# Editing a minibinder against Pseudomonas Immunity protein 10

The starting design is an 87-residue minibinder modelled against Immunity protein 10 from Pseudomonas. Every structure and outcome here is computed, and none comes from a binding measurement.

Target sequence: MDNKFTAICFNSSREEDALIVGFADSHDEPSEFIILQRSDEIDDQDEDLGQDTYYVEVGSPGVAGYGGLKKVEIFVDKVVFSFVEAYGWVQSLNSVQVNISSSVVESEEIFLALNDVFMGEVTLLRY

Starting design: MSEELVRLVRRVAGDRELEILVVTEDVVVGAVRREDGRRGYIIVYRDGGEEAVYFSSLRAALAYLRKSKNESLRQAFIRLFFYLARQ

The two are predicted to dock like this:
């Protein structure tokens, strides 16, 4: 399954214990979104549970989990998240394409935010 | 159903200036103006009964929503996270 939506909202926030980056189709009532998180506080239990990596939540089809991205491609007017086939929480989701205008956020800002979330674990390409 | 929670948040806010940030079926998040001009945050929600919690910082309120075992609170986190991006 390939999902596509237009984002009018981008946010990147450094919380005390996590970095959170997100795209959504609405500021007030998002129905299509993708949120990515990286926790700064990783313990041995987190590592044993596979929670020592980034977290992804996708609003449609409403799935979430740790890891699962094969690559992310950043263009001037869109971002394409490609998932690993048959990865646990990902199930039948192949990709999410986020159409987003450079007037909402520049592609360099997206790249820097996602680079900080992924920490080299996901192939991140900027075109 | 959300009308009951909106009334609750207004009651908790009392005489303080209140701005409603998020309204969902089971959660309302509001901001109040403190005497020092800073904002405080009230989260009211339904979890078996009506619950109200207060935070003196946006950061604490966001963390409470994000880390909650209650799915309605985690959904309210998503709403608030993107709402705040609108400036």
């Amino acid at each position: 399954m390939d999902n596509k939506f237009t984002a009018i909202c981008f946010n990147s926030s450094r919380e005390e214990d996590a970095l959170i980056v997100g795209f959504a189709d609405s500021h007030d009532e998002p129905s299509e979104f993708i949120i990515l998180q990286r926790s700064d506080e990783i313990d041995d239990q987190d590592e044993d549970l596979g929670q020592d990596t980034y977290y992804v939540e996708v609003g449609s089809p409403g799935v979430a989990g740790y890891g699962g991205l094969k690559k992310v491609e950043i263009f001037v007017d869109k971002v394409v998240f490609s998932f690993v086939e048959a990865y646990g929480w990902v199930q039948s989701l192949n990709s999410v394409q986020v159409n987003i205008s450079s007037s909402v956020v520049e592609s360099e800002e997206i790249f820097l935010a996602l680079n900080d979330v992924f920490m080299g674990e996901v192939t991140l390409l900027r075109y | 159903m959300s009308e009951e929670l909106v009334r609750l948040v207004r009651r908790v806010a009392g005489d303080r200036e209140l701005e409603i940030l998020v309204v969902t079926e089971d959660v309302v998040v509001g901001a109040v103006r403190r005497e020092d001009g800073r904002r405080g945050y009230i989260i009211v929600y339904r979890d078996g009964g009506e619950e109200a919690v207060y935070f003196s910082s946006l950061r604490a309120a966001l963390a409470y929503l994000r880390k909650s075992k209650n799915e309605s609170l985690r959904q309210a986190f998503i709403r608030l996270f993107f709402y705040l991006a609108r400036q």

The binder meets the target with two helices. Its third helix lies across a set of target strands, placing Phe77, Ile78, Phe81 and Phe82 against a largely nonpolar surface that includes the target's Ile20, Phe33 and Ile35. That helix and the tail after it also reach a target loop running from His27 to Pro30. From the second helix, Arg59, Arg66 and Lys67 face the target's mostly acidic stretch from Arg14 to Asp17.

Each round edits the working design, meaning the best so far, and is compared with it.

## Round 1: p.Arg59Glu

The binder's Arg59 hydrogen-bonds to the backbone of the target's Arg14 and Glu15 and rests against Glu15 and Glu16. Reversing its charge leaves predicted affinity about the same, and the edit is set aside. Glu59 only grazes those residues, so the arginine's contacts seem to bring little net benefit.

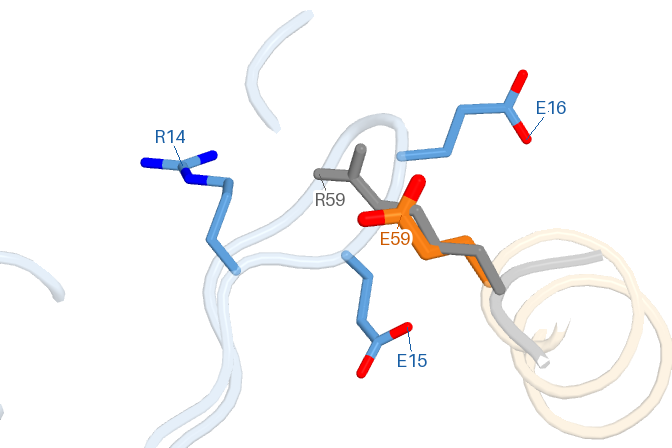
Close-up of p.Arg59Glu by the target's Arg14, Glu15 and Glu16, with the old side chain gray, the new one orange and target residues blue. Dashes in these pictures mark polar contacts in a single prediction; the text goes by what most predictions agree on, which may be fewer bonds.

## Round 2: p.Phe82His and p.Ala85Ser

The binder's Phe82 nestles among the target's Cys9, Gly22, Phe23, Ala24, His27, Pro30, Phe33 and Ile35, with a backbone hydrogen bond to His27. Ala85 lies against the target's Asn11. The pair is predicted to weaken binding greatly and is dropped. No reliable pose emerges. Burying a polar ring in a greasy pocket may be costly, though the serine could share the blame.

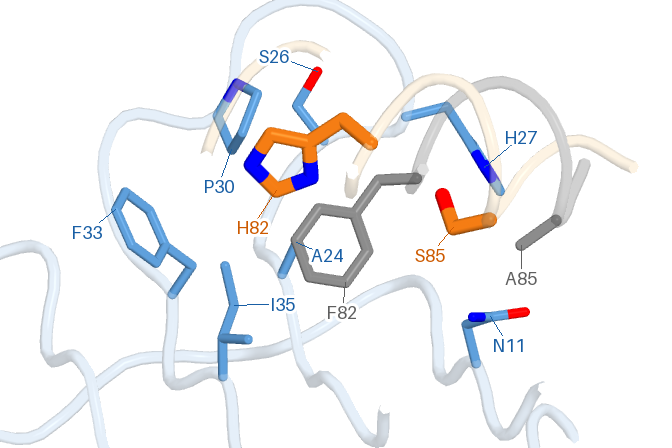
The edits p.Phe82His and p.Ala85Ser near the target's Asn11, His27, Pro30 and Phe33.

## Round 3: p.Phe81Ser and p.Tyr83Asp

The binder's Phe81 covers the target's Asn11, Ile20 and Val21 and makes a backbone hydrogen bond to Asn11. Tyr83 bonds backbone to backbone with the target's His27. This variant scores far below the working design and is discarded. Its placement is uncertain. Serine would leave nonpolar surface uncovered and aspartate would add negative charge near an acidic loop, but the two effects cannot be separated.

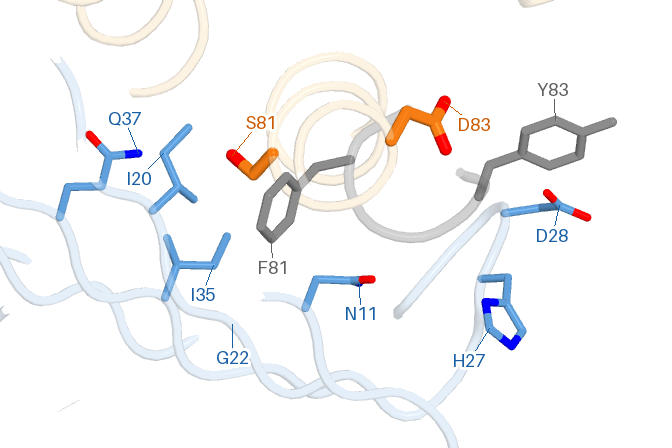
The edits p.Phe81Ser and p.Tyr83Asp with the target's Asn11, Ile20, His27 and Asp28.

## Round 4: p.Phe82Leu

Leucine replaces the binder ring that sits between the target's strands and its His27 loop. The edit is expected to reduce affinity sharply, so Phe82 stays. The model cannot place this variant with confidence. Since leucine is also hydrophobic, the pocket probably needs the size and flat shape of phenylalanine too.

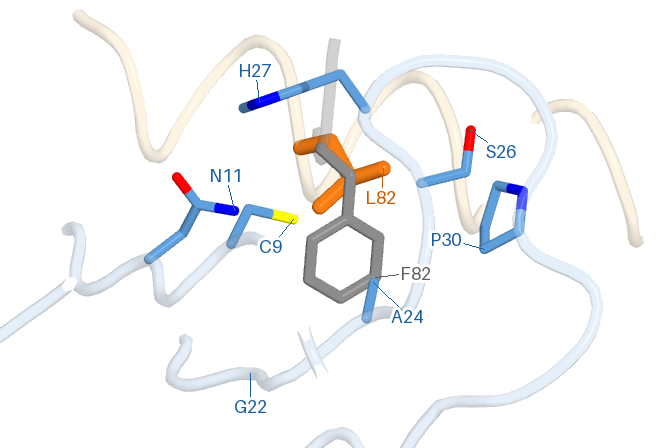
The edit p.Phe82Leu among the target's Cys9, Gly22, Ala24, His27 and Pro30.

## Round 5: p.Ile78Phe and p.Phe82Trp

Two binder residues grow, both of which touch the target's Phe33 and Ile35. The variant is predicted to bind far more weakly and is not kept. It has no dependable pose. Larger rings one helical turn apart may overcrowd their shared surface, although either alone might be responsible.

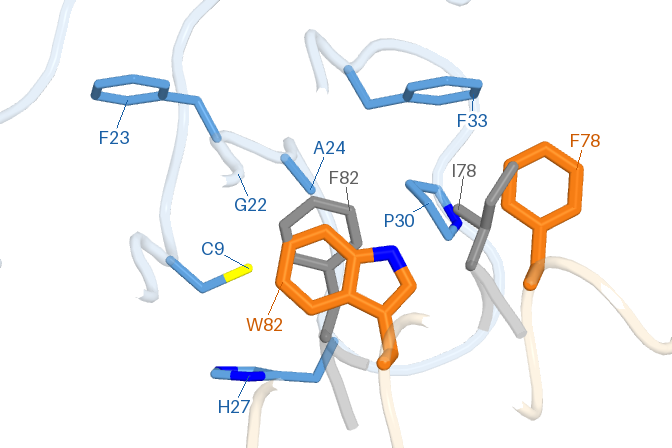
The edits p.Ile78Phe and p.Phe82Trp beside the target's Phe23, Ala24, Pro30 and Phe33.

## Round 6: p.Phe81Glu and p.Phe82Tyr

The binder's Phe81, over the target's Ile20 and Val21, becomes an acid, while Phe82 gains a hydroxyl in its pocket by Ala24. Together they are expected to hurt badly, and both are rejected. The binding geometry is unresolved. A charge on nonpolar surface is a plausible cause, so this says little about tyrosine by itself.

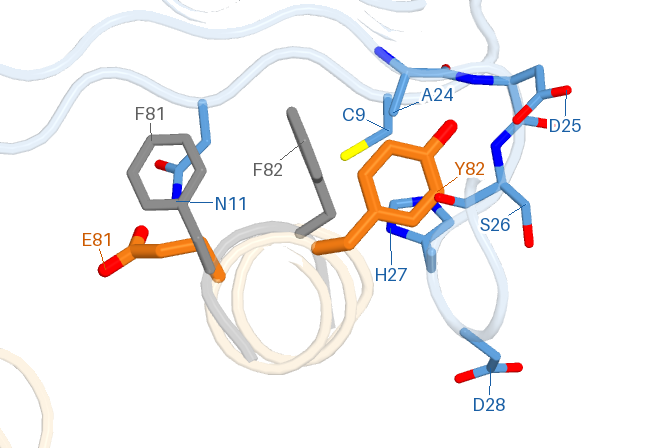
The p.Phe81Glu and p.Phe82Tyr variant laid onto the earlier design's pose, near the target's Cys9, Asn11, Ala24 and His27.

## Round 7: p.Phe77Leu

The binder's Phe77 leans on the target's Ile20. With leucine there, the design scores below the working design, which stands. No trustworthy pose is available to explain the drop, but a branched side chain may fit this spot less well than a flat ring.

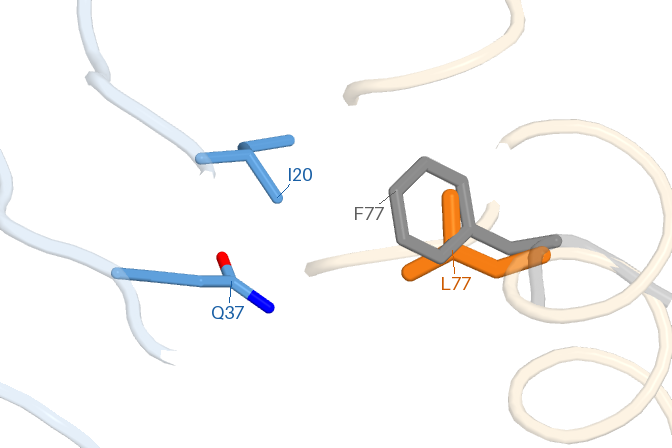
The edit p.Phe77Leu next to the target's Ile20 and Gln37.

## Round 8: p.Arg79Tyr and p.Phe81Leu

The binder's Arg79 lies along the target's Glu29 and Pro30, and Phe81 spans Asn11, Ile20 and Val21. A large loss of affinity is predicted for this pair, which goes no further. With two changes and no settled pose, this round alone cannot assign the cause.

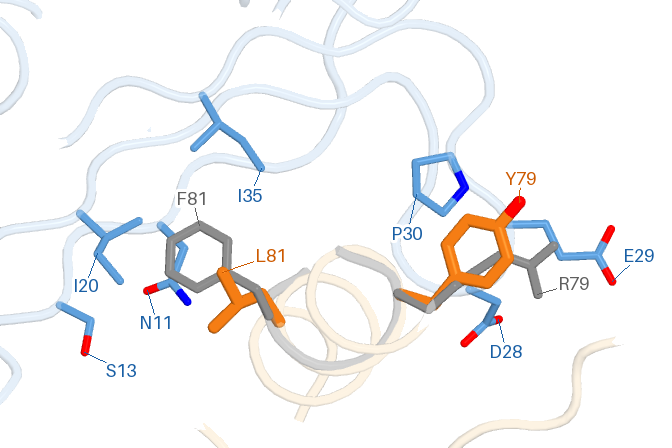
The p.Arg79Tyr and p.Phe81Leu variant laid onto the earlier design's pose, with the target's Asn11, Ile20, Glu29 and Pro30.

## Round 9: p.Phe81Leu

Now only the binder's ring over the target's Asn11, Ile20 and Val21 is replaced. The edit is predicted to weaken binding severely, and Phe81 remains. Again the pose is uncertain. Leucine here is enough to account for the previous round, perhaps because it covers the strands less fully than an aromatic ring.

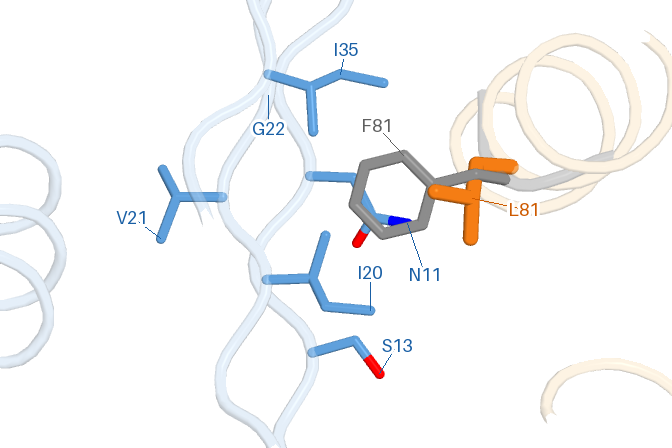
The p.Phe81Leu variant laid onto the earlier design's pose, over the target's Asn11, Ile20, Val21 and Ile35.

## Round 10: p.Arg59Glu and p.Arg79Tyr

Two binder arginines go, one by the target's Arg14 to Glu16 and the other along Glu29 and Pro30. The combination is expected to enhance affinity and becomes the working design.

Glu59 just brushes the target's Glu15, while Tyr79 takes over the contact with Glu29 and Pro30. Aromatic rings often pack well against proline, which could explain the gain. Since p.Arg59Glu alone made no clear difference, tyrosine is the likelier contributor, though it may depend on its partner.

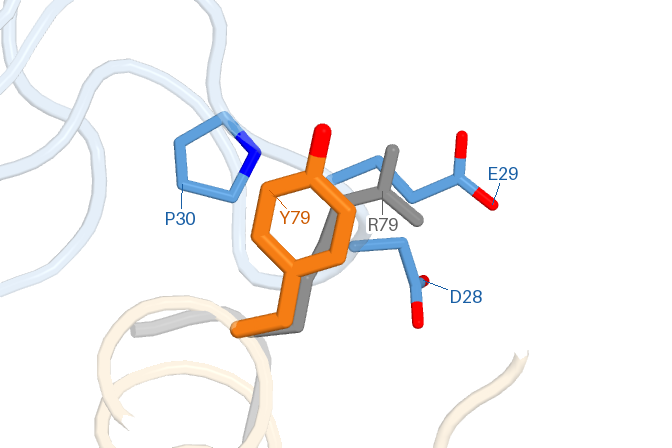
The edit p.Arg79Tyr beside the target's Asp28, Glu29 and Pro30.

## Round 11: p.Phe77His

Histidine replaces the binder's Phe77, which rests on the target's Ile20. The variant is predicted to bind more tightly, and the edit is carried forward.

His77 lies against the target's Glu15 and hydrogen-bonds to it. The binder's Leu62 now touches Glu15 too, and Arg66 bonds to that residue's backbone. Histidine keeps the flat ring that leucine lacked and adds a hydrogen-bond donor, which probably helps hold Glu15 between the two helices.

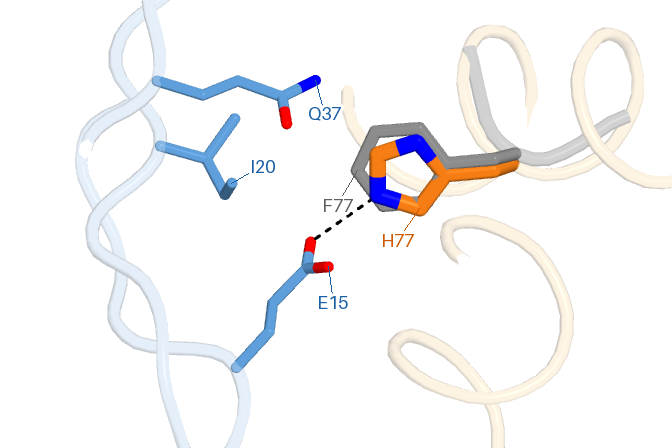
The edit p.Phe77His with the target's Glu15, Ile20 and Gln37.

## Round 12: p.Arg86Ala

In the binder's tail, Arg86 touches the target's His27 and forms a salt bridge with Asp28. Alanine scores level with the working design and is not adopted. It keeps the His27 contact but loses the salt bridge, which may be worth little at an edge where water competes for both charges.

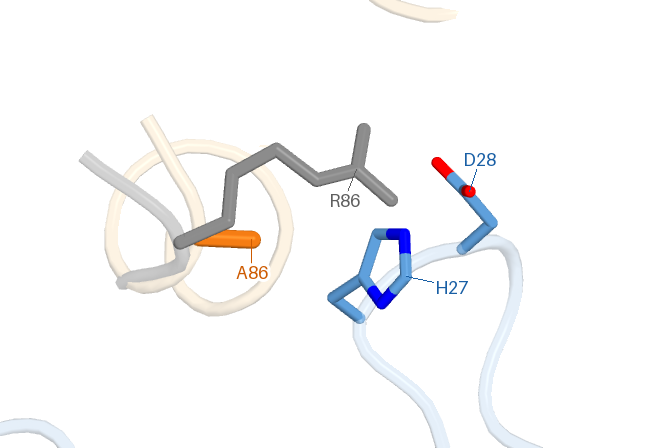
The edit p.Arg86Ala by the target's His27 and Asp28.

## Round 13: p.Glu59Phe and p.Ala63Leu

The binder's Glu59 now skims the target's Arg14 and Glu16, and Ala63 sits against Glu16. Making both large and hydrophobic is expected to reduce affinity steeply, so neither edit is retained. Phe59 scarcely reaches the target's Arg14, and Leu63 only grazes Glu15, Glu16 and Asp17. Greasy bulk seems ill suited to this charged stretch, though neither edit is tested separately.

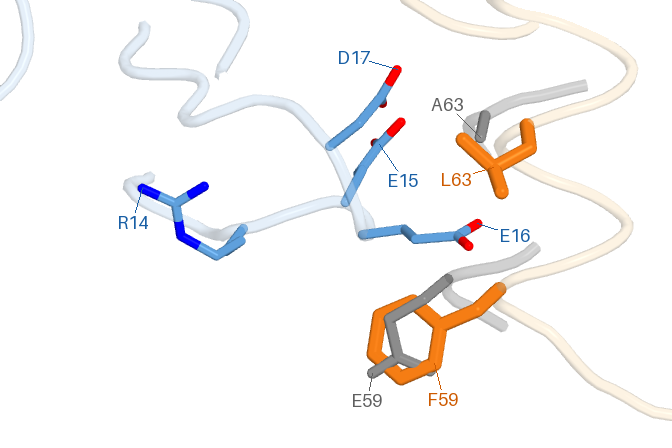
The edits p.Glu59Phe and p.Ala63Leu facing the target's Arg14, Glu15, Glu16 and Asp17.

## Round 14: p.Ile78Leu and p.Ala85Tyr

The binder's Ile78 contacts the target's Phe33 and Ile35, while Ala85 is close against Asn11. This variant scores far below the working design and is abandoned. It yields no convincing pose. Tyrosine may be too large for alanine's space, or leucine's different branching may spoil the fit.

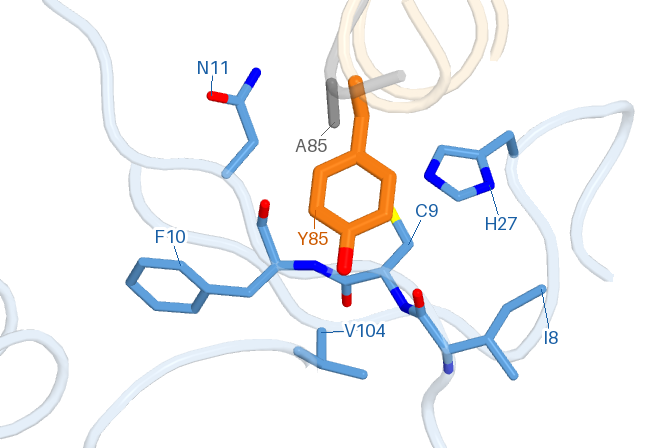
The edit p.Ala85Tyr, with the variant laid onto the earlier design's pose, near the target's Cys9, Phe10 and Asn11.

## Round 15: p.Phe81Glu and p.Ala85Ser

The binder's Phe81 at this stage touches the target's Asn11, Ile20, Val21 and Gly22, with Ala85 also on Asn11. Much weaker binding is predicted for the pair, and the working design stands. The model finds no secure placement. Losing the ring is the likely cause, as with leucine at this position, and serine's own effect remains unknown.

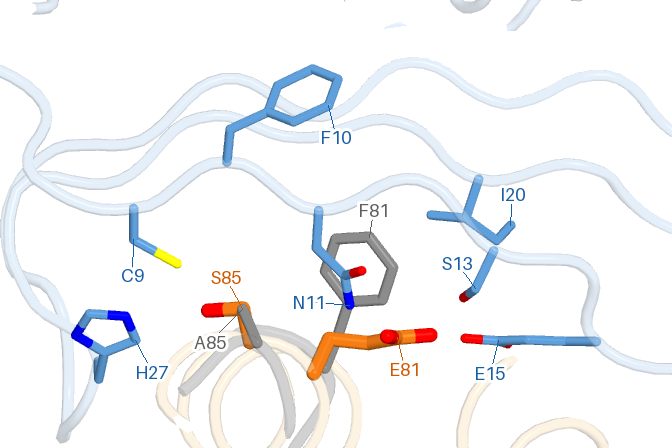
The p.Phe81Glu and p.Ala85Ser variant laid onto the earlier design's pose, by the target's Asn11, Ser13 and Ile20.

## Round 16: p.Leu84Val

The binder's Leu84, in the third helix, has no consistent contact with the target. Shortening it to valine is expected to help, and the edit joins the working design. Val84 only just reaches the target's Asn11, while the binder's Ala63 gains contact with Glu15. These small changes do not really explain the gain, though the helices may settle slightly differently.

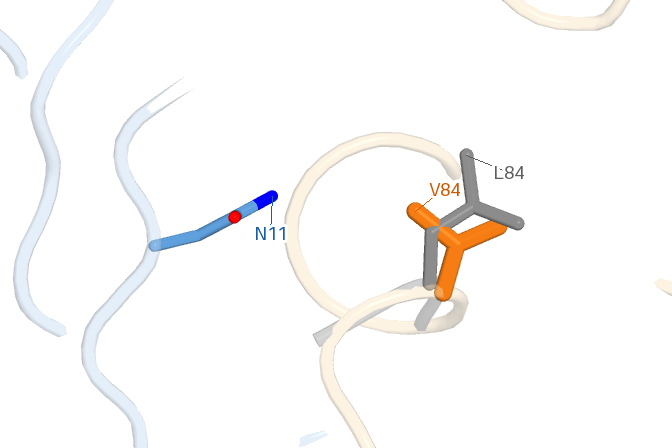
The edit p.Leu84Val near the target's Asn11.

## Round 17: p.Glu71Pro

The binder's Glu71 sits early in the third helix and makes no lasting target contact. Proline is expected neither to help nor to hurt, and is left out. It also stays clear of the target. Helices often tolerate proline in their first turn, which may be why little changes.

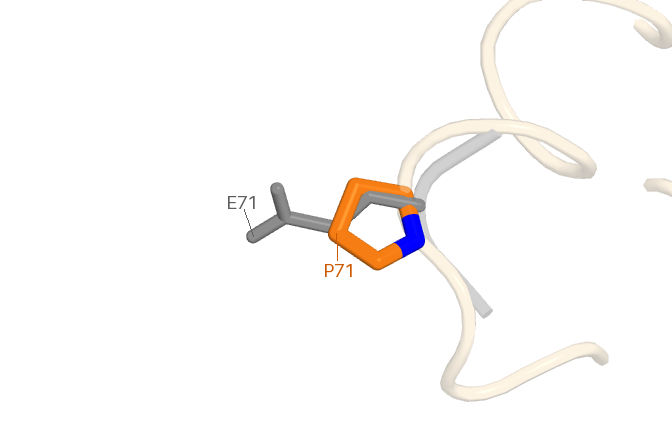
The edit p.Glu71Pro, with no target residue close enough to be drawn.

## Round 18: p.Arg86Ala

The binder's Arg86, still on the target's His27 and paired with Asp28, is trimmed again, this time with Val84 present. Predicted affinity is essentially unchanged, and arginine stays. Alanine again keeps only the His27 contact, supporting the view that this salt bridge is dispensable.

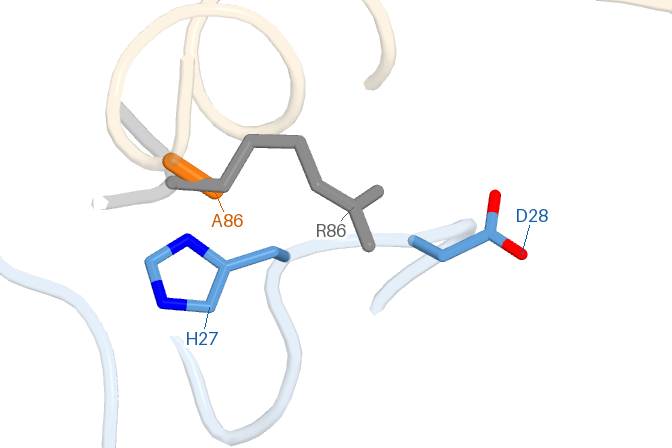
The edit p.Arg86Ala alongside the target's His27 and Asp28.

## Round 19: p.Tyr83Ala

The binder's Tyr83 meets the target through a hydrogen bond between its backbone and that of His27. The alanine variant scores about the same as the working design and is not taken up. The bond survives, as it needs no particular side chain, so the tyrosine ring appears to add little.

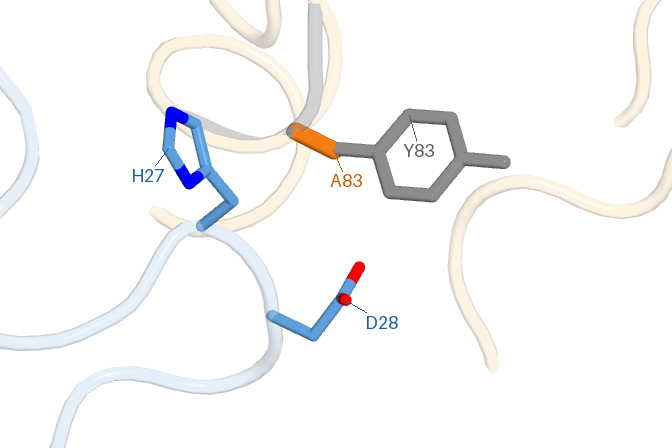
The edit p.Tyr83Ala near the target's His27 and Asp28.

## The final design

The best design is the one from round 16, carrying p.Arg59Glu, p.Phe77His, p.Arg79Tyr and p.Leu84Val. It is predicted to bind far more tightly than the starting design, and its interface is modelled with confidence.

Final sequence: MSEELVRLVRRVAGDRELEILVVTEDVVVGAVRREDGRRGYIIVYRDGGEEAVYFSSLEAALAYLRKSKNESLRQAHIYLFFYVARQ

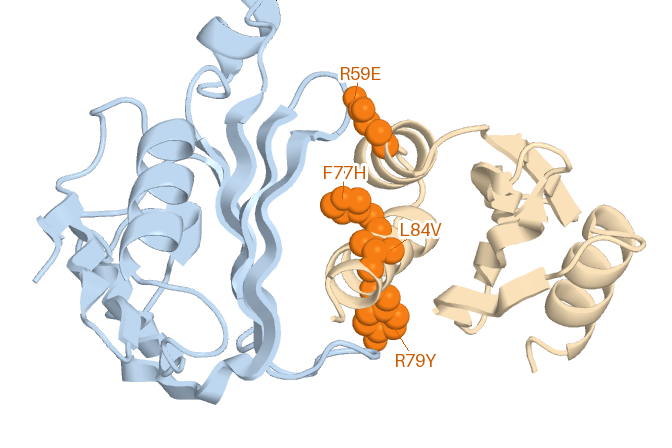
The whole final complex, with the target pale blue, the binder pale orange and the side chains that differ from the start as orange spheres.

## What this target wants from a binder

Above all, the predictions favor phenylalanine at binder positions 81 and 82. The first covers the target's Asn11, Ile20 and Val21, and the second fills the pocket bordered by Ala24, Pro30, Phe33 and Ile35. Every variant that alters either fares far worse, even with a lone leucine substitution. Ile78 and Ala85 flank this core and are safest kept, although they were changed only in pairs.

Around the core, the predictions favor histidine at binder position 77, a ring able to hydrogen-bond to the target's Glu15, and disfavor leucine there. Tyr79 against the target's Pro30 is favored in combination with Glu59, and valine is preferred to leucine at 84 for unclear reasons. The binder's Arg66 and Lys67 form salt bridges with the target's Asp17 in both the starting and final models, but neither was varied.

Binder positions 71, 83 and 86 look more forgiving, accepting proline, alanine and alanine respectively with no predicted gain. The changes to avoid are shrinking the core phenylalanines or making them polar, enlarging positions 78 and 82 together, and placing bulky hydrophobic side chains at both 59 and 63, opposite the target's acidic stretch.